A lone tyrosine, set on a strand among lysines, acidic residues and polar loops, was the only aromatic residue at the site studied here. The target was a GTPase HflX N-terminal domain-containing protein from Bacteroidota, possibly a single domain of it.

Target sequence: MKSLTGYKIIISGLVSYKIDLEEYLPSIKKRITELGGEIVGQHIQRRGVSRSRKLGGSKDLNKPLSTETYISSGKVDELKEMVKQFDCDIVVFINDLTKSQINNLEKLTNTKVEIFQGQQE

Starting minibinder, 92 residues: SLEEELARSLAVLREAYEEVVSAQTPERRRRSAGRMIRVVAHAFTKFGAEEEFPENARRIEAARKSPGYKELITGLYEEIAAILRRGAARLQ

Predicted complex (target, then binder):
Amino acid sequence: MKSLTGYKIIISGLVSYKIDLEEYLPSIKKRITELGGEIVGQHIQRRGVSRSRKLGGSKDLNKPLSTETYISSGKVDELKEMVKQFDCDIVVFINDLTKSQINNLEKLTNTKVEIFQGQQE
Amino acid sequence: SLEEELARSLAVLREAYEEVVSAQTPERRRRSAGRMIRVVAHAFTKFGAEEEFPENARRIEAARKSPGYKELITGLYEEIAAILRRGAARLQ
Repeated sequence: MKSLTGYKIIISGLVSYKIDLEEYLPSIKKRITELGGEIVGQHIQRRGVSRSRKLGGSKDLNKPLSTETYISSGKVDELKEMVKQFDCDIVVFINDLTKSQINNLEKLTNTKVEIFQGQQE
Repeated sequence: SLEEELARSLAVLREAYEEVVSAQTPERRRRSAGRMIRVVAHAFTKFGAEEEFPENARRIEAARKSPGYKELITGLYEEIAAILRRGAARLQ
């Protein structure tokens, strides 16, 4: 992941309810800050167990909630508002996204979207 | 090394400027200009005046004696100055 110096960043993604965010996110936030980014918001959708037969896809807590945007459409709307409210330059997404999903999220939120990869060098 | 950090900062400044120049909408240009200002500010917090950033002084003092550091810091300031002069010319 290249330098994030000067960027105002929202961290976004989909995380199982079984994962303790207080244990999971700090290393990601530390890495973003080490790359120079300013974290201005956090937008994590929590994935719970489905109670409806129409939500059968939620039996696999590691799969996206949407093929188009990974997170649900309602959460994309929330993210769009946060991008505007916090004057976000880039959304750093913690899940692997397809190229199509990145393009869709960028269009819908009107900001740049990148996948968190951690710095190897 | 501080020299490597400075080289990366110069590269980031150049990248930030290119984002401003290539911005296709007023909103994208405003965001990119804001980022570029923050990149300049970040450079000053890392390599800037000793008075405001005393914890940097020891790191910088030794590095200032190196010809490599001197060339890089001069280049950074020259690039910042060039960007500002181009901006000032547009206001005339």

The binder initially faced this site with its second helix, supported by two glutamates on its first. All structures and outcomes were computed predictions, and none was measured in an assay.

## Candidate 1: R28W

R28, on helix 2, only grazed target N110 and T111. In the presence of R28W, predicted binding appeared greatly enhanced, and this candidate became the current lead. The tryptophan lay against target N110, T111 and K112, probably because its broad, rigid ring covered this surface better than a flexible arginine.

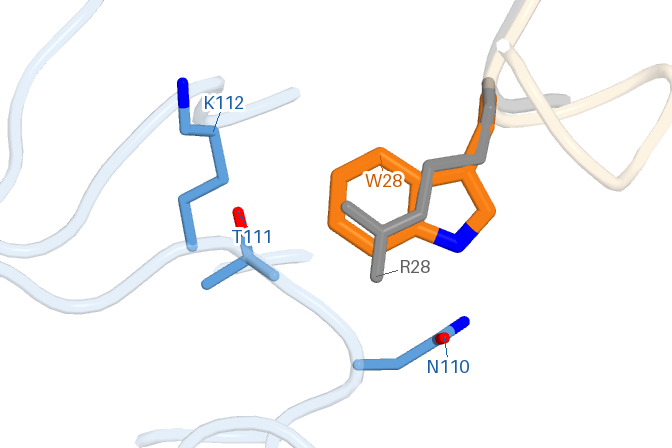
R28W beside target N110, T111 and K112, with the old side chain gray, the new one orange and target residues blue. Throughout, dashed lines are the polar contacts of just the one model drawn; the text counts only contacts that most of the models share.

## Candidate 2: R35E

R35, on helix 2, hydrogen-bonded to the backbone of target T5 and rested on G6 and Y7. In terms of predicted binding, R35E made the binder far inferior to the current lead. No reliable complex emerged, plausibly because glutamate cannot donate a hydrogen bond to a backbone carbonyl.

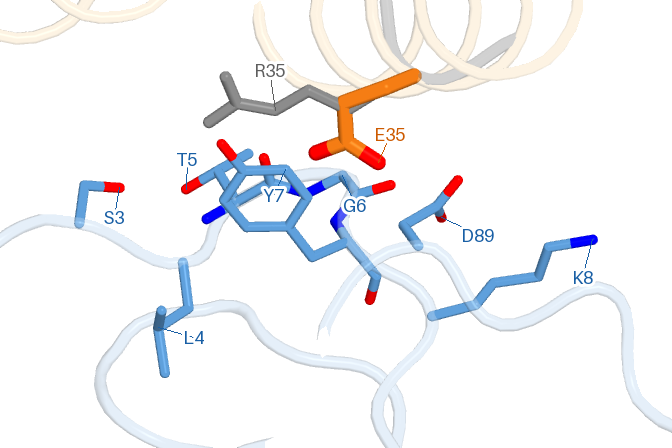
R35E, overlaid on the lead's pose, near target T5, G6 and Y7.

## Candidate 3: V39N

V39, one turn further along, touched target T5. For this binder, V39N was predicted to hinder binding severely. The binder could not be placed with confidence, and a polar amide may have been costly to bury there.

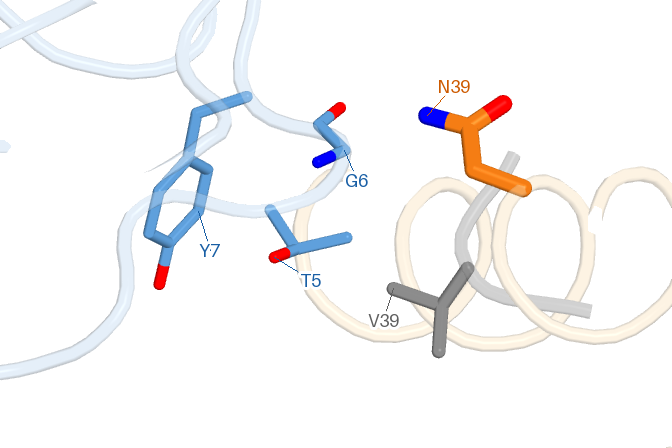
V39N, overlaid on the lead's pose, near target T5, G6 and Y7.

## Candidate 4: R38S

R38, on helix 2, formed a salt bridge with target D89, hydrogen-bonded to the G6 backbone and lay along K8 despite their like charges. With R38S, modelled binding appeared sharply diminished. The pose became uncertain, presumably because serine lacked both the reach and the charge for these contacts.

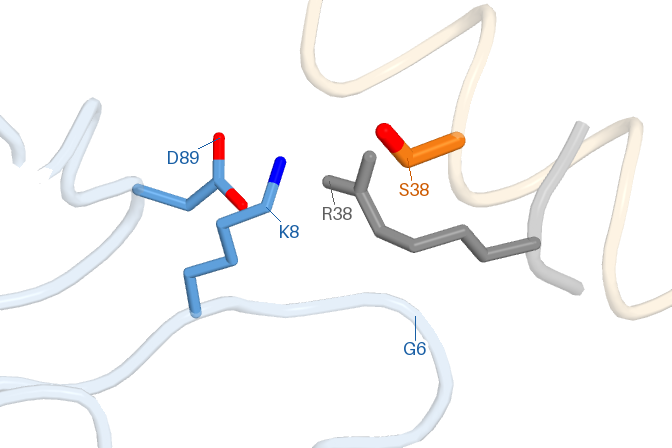
R38S with target G6, K8 and D89.

## Candidate 5: V39I

V39I added a methylene group to the valine resting on target T5. The edit was predicted to leave the binder far inferior to the current lead. Isoleucine still touched T5, so the contacts did not explain the loss, although the position may have been sensitive to shape as well as polarity.

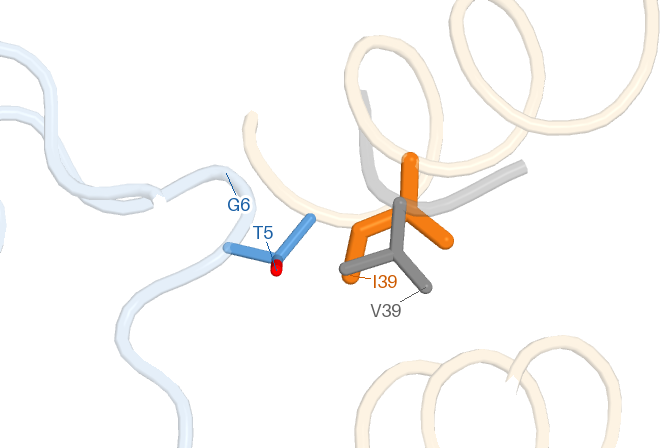
V39I with target T5 and G6.

## Candidate 6: G34K

G34, on helix 2, had no persistent target contact. G34K hindered computed binding, even though the lysine formed a salt bridge with target D87. The contacts offered no clear cause, but the lysine may have competed with binder R30, which had paired with that aspartate from the start.

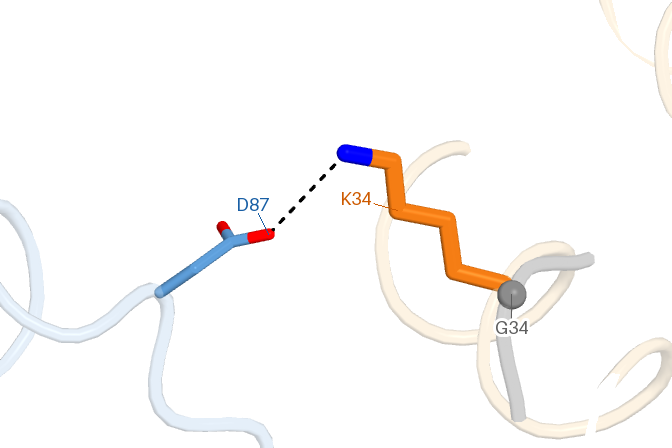
G34K with target D87.

## Candidate 7: A7E/E19D/W28E/A49L

Binder E19, on helix 1, hydrogen-bonded to target Y7 and paired with K112, while W28 covered target N110 to K112. Binder A7 and A49 made no steady contact. In the presence of A7E/E19D/W28E/A49L, predicted binding appeared diminished. The shorter D19 only brushed Y7, and the other new residues had no lasting partners. Losing the ring or the glutamate's reach could each have contributed.

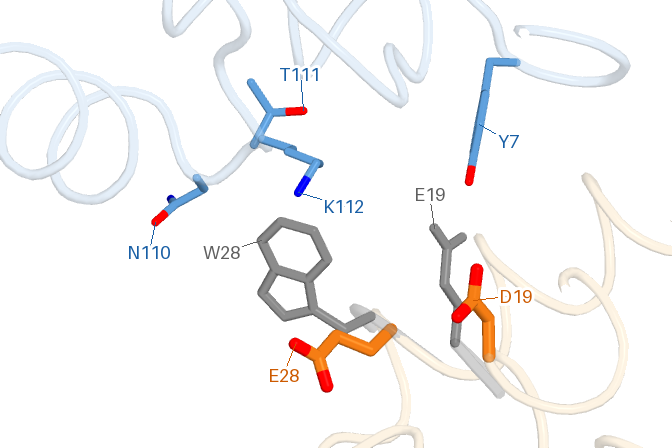
W28E and E19D with target Y7, N110, T111 and K112.

## Candidate 8: R38Q

R38Q put a neutral amide in place of the arginine spanning target G6, K8 and D89. In modelled binding, this made the binder far inferior to the current lead. As with serine, no dependable pose was found, suggesting that polarity could not replace arginine's charge and length.

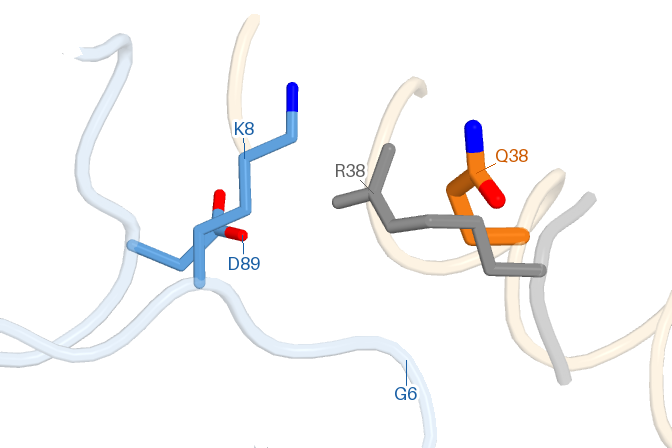
R38Q with target G6, K8 and D89.

## Candidate 9: N56I

N56, on helix 3, had no regular contact with the target. For this binder, N56I was predicted to help binding, and it joined R28W in the current lead. Isoleucine made no steady contact either, so any benefit was probably indirect, perhaps through firmer packing of the helices.

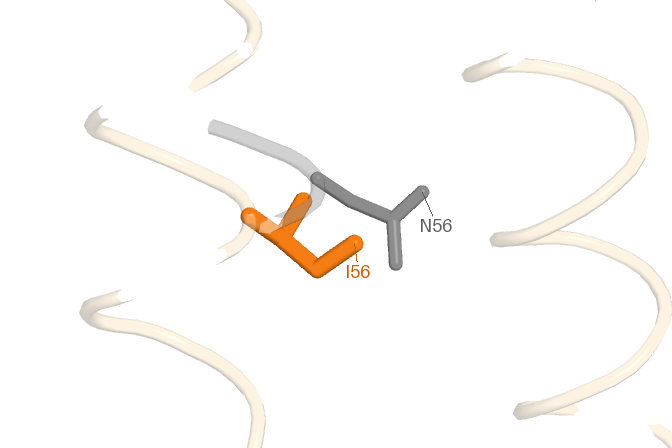
N56I, with no target residue near enough to draw.

## Candidate 10: E3L/Y17R/E50L/R64E

Binder E3 and Y17 on helix 1, and E50 and R64 on helix 3, all lacked stable target contacts. With E3L/Y17R/E50L/R64E, computed binding appeared enhanced, and all four edits were carried forward.

The new residues also stayed off the target, but the interface shifted. Binder T25 and E27 gained hydrogen bonds to target N110, and E27 no longer sat near the like-charged target D87. Binder V39 ceased to touch target T5, and binder R38 ceased to lean on target G6. A small repositioning may explain the gain, which could not be assigned to any single edit.

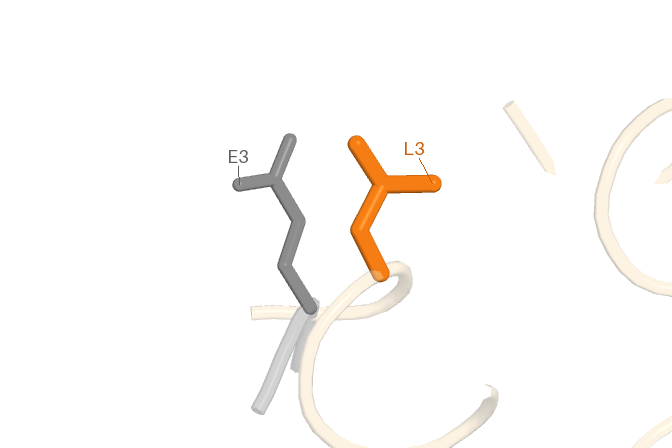
E3L, with no target residue near enough to draw.

## Candidate 11: R31V

R31, on helix 2, lay against target D87 in a salt bridge and hydrogen-bonded to the N110 backbone. In terms of expected binding, R31V left the binder far inferior to the current lead. No credible complex was obtained, probably because a short, nonpolar valine could not link the two target loops.

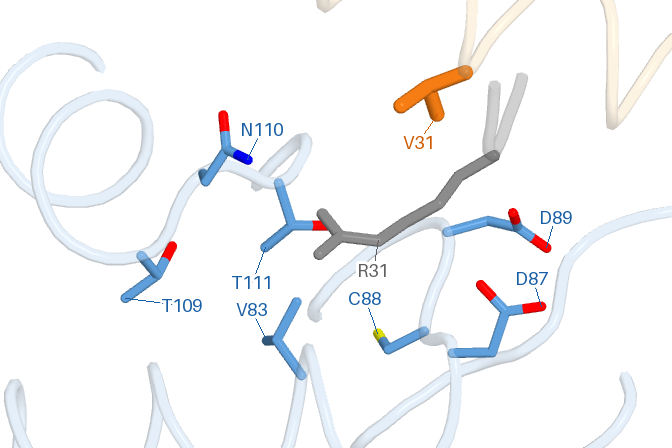
R31V with target D87, C88, N110 and T111.

## Candidate 12: W28R

W28 by now rested against target E106, N110, T111 and K112. The reversion W28R was predicted to hinder binding. Arginine hydrogen-bonded to N110 but gave up the broad packing, and binder T25 lost its hold on N110, although V39 regained target T5. Surface coverage again seemed to be what this position supplied.

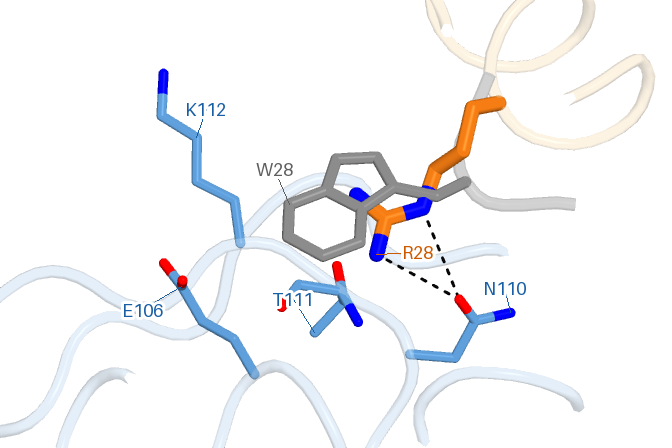
W28R with target E106, N110, T111 and K112.

## Candidate 13: E19W/Q24A/R31E/R35H

Binder E19 and R35 both contacted target Y7, R31 bridged target D87 and N110, and the binder's loop residue Q24 skimmed target E106 and K107. In the presence of E19W/Q24A/R31E/R35H, predicted binding appeared greatly diminished. The pose was unresolved, and repulsion between E31 and target D87 was one of several possible causes.

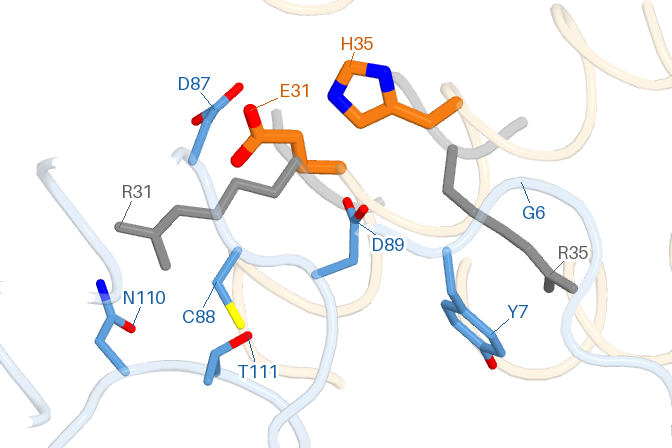
R35H and R31E, overlaid on the lead's pose, near target G6, Y7, D87 and N110.

## Candidate 14: R30L

R30, on helix 2, formed its own salt bridge with target D87. R30L made the binder far inferior to the current lead in computed binding. Leucine found no lasting partner, suggesting that the aspartate was best met by both R30 and R31.

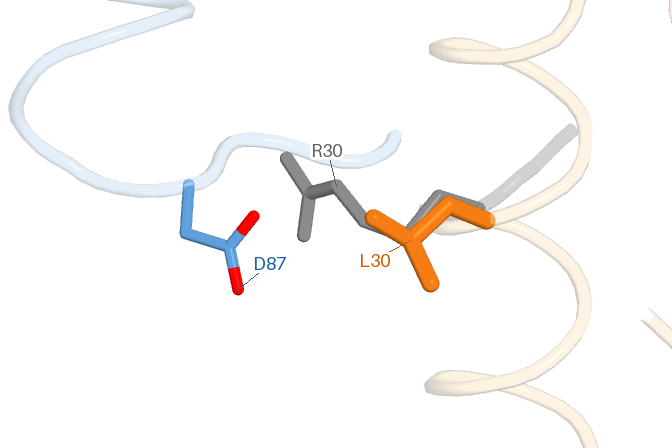
R30L with target D87.

## Candidate 15: R30M

R30M replaced the same partner of target D87 with a flexible, unbranched side chain. For this binder, the edit hindered predicted binding, though less than R30L had. Methionine likewise lost the salt bridge, pointing to a need for charge, but the contacts did not explain the milder penalty.

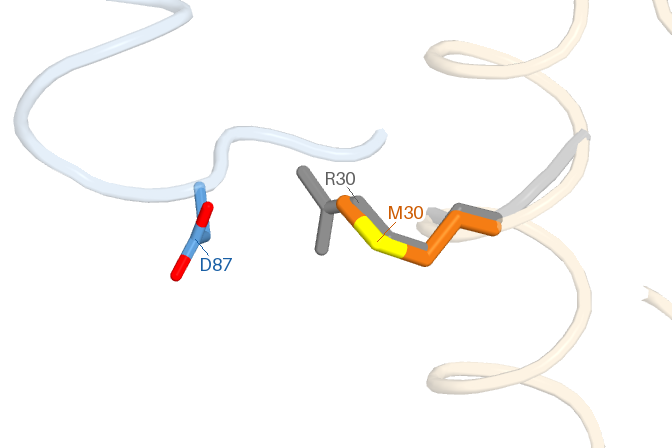
R30M with target D87.

## Candidate 16: E15R/E19V/R30E/R35A

Binder E15, on helix 1, lightly touched target K2, S3 and Y7. E19 engaged target Y7 and K112, R30 target D87, and R35 target T5 to Y7. With E15R/E19V/R30E/R35A, modelled binding appeared much diminished.

R15 gained a salt bridge to target E114, a hydrogen bond to the S3 backbone and packing against K2 and Y7, and the backbone of binder A16 bonded to Y7. However, V19 and A35 kept only nonpolar contact with Y7, E30 lost D87, and binder R38 came off target K8. These losses apparently outweighed the additions.

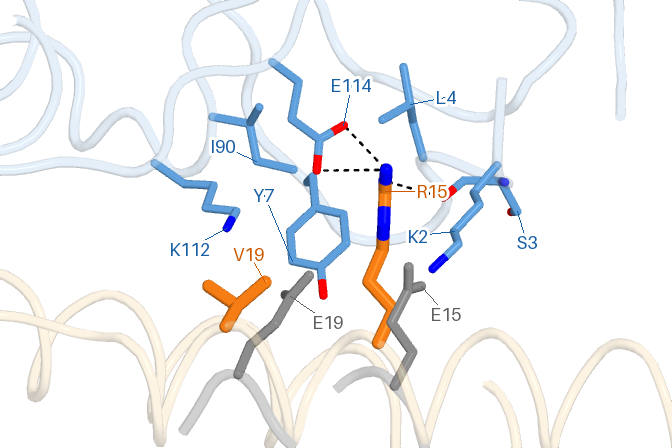
E15R and E19V with target K2, S3, Y7, K112 and E114.

## Candidate 17: R31K

R31K preserved the charge of the arginine linking target D87 and N110. In terms of predicted binding, it made the binder inferior to the current lead. Lysine hydrogen-bonded to target T111 and the backbones of C88 and N110, but lost the D87 salt bridge. Binder T25 also released N110, while W28, R38 and V39 gained contacts. Arginine's forked tip was probably better able to hold D87 and N110 together.

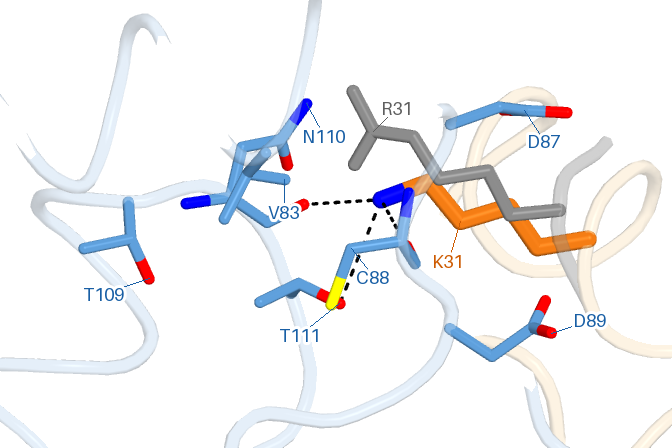
R31K with target D87, C88, N110 and T111.

## Candidate 18: E15R/R31M/R35P/H42L

Binder H42, on helix 2, sat against target T5. E15 grazed the target's N-terminal segment, R35 bonded to its backbone, and R31 held target D87 and N110. E15R/R31M/R35P/H42L was expected to hinder binding severely. No trustworthy pose remained. Two arginines were gone and proline may have distorted the helix, but these effects could not be separated.

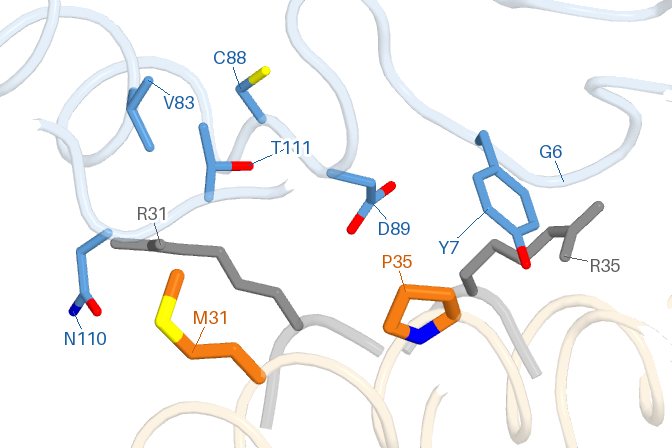
R31M and R35P with target G6, Y7, C88 and N110.

## Candidate 19: E19L/Q24N/E27K/R35N

Binder E27 hydrogen-bonded to target N110, Q24 lay loosely by target E106 and K107, and E19 and R35 met target Y7. In the presence of E19L/Q24N/E27K/R35N, computed binding appeared strongly diminished. The binder had no well-defined placement, possibly because polar contacts were removed on both sides of the site.

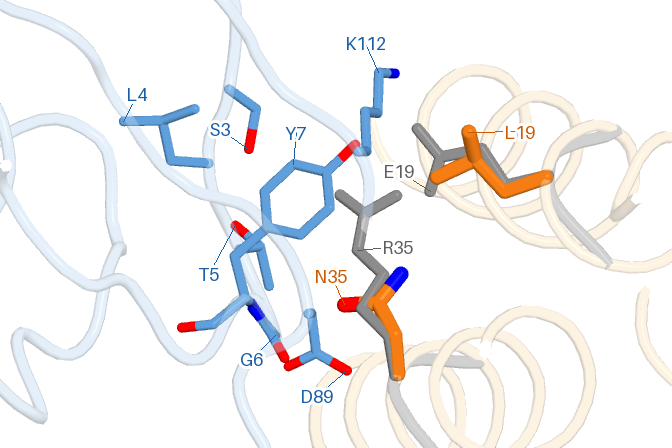
R35N and E19L, overlaid on the lead's pose, near target T5, G6, Y7 and K112.

## The resulting design

Candidate 10, carrying E3L/Y17R/R28W/E50L/N56I/R64E, was the best overall, with a confidently modelled interface and far better predicted binding than the starting design.

Final sequence: SLLEELARSLAVLREAREEVVSAQTPEWRRRSAGRMIRVVAHAFTKFGALEEFPEIARRIEAAEKSPGYKELITGLYEEIAAILRRGAARLQ

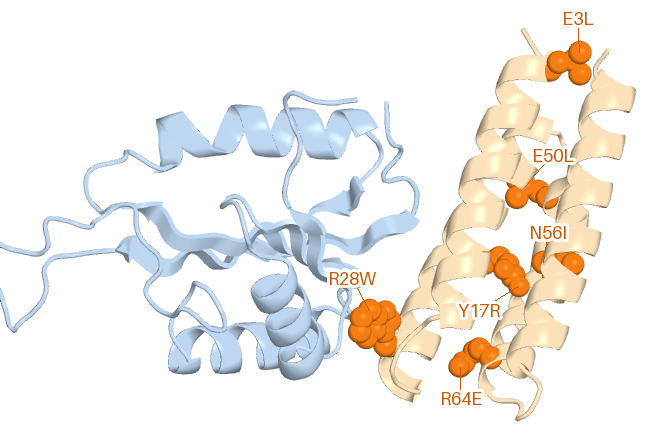
The final complex, with the target pale blue, the binder pale orange and side chains that differ from the start as orange spheres.

The predictions favored a helix presenting four arginines: R30 and R31 to target D87, R35 to the T5 backbone and Y7, and R38 to D89 and the G6 backbone. They also favored a large aromatic residue, tryptophan, at binder position 28, over target E106 and N110 to K112. Binder E19 against target Y7 and K112, T25 and E27 against target N110, and H42 against target T5 completed the interface, although none was tested alone. Edits away from the contact face could also help.

The predictions disfavored replacing any of the four arginines, even with lysine at position 31, adding lysine at position 34, and exchanging V39 for asparagine or isoleucine. New polar contacts did not compensate for losing the established arginine or tryptophan contacts.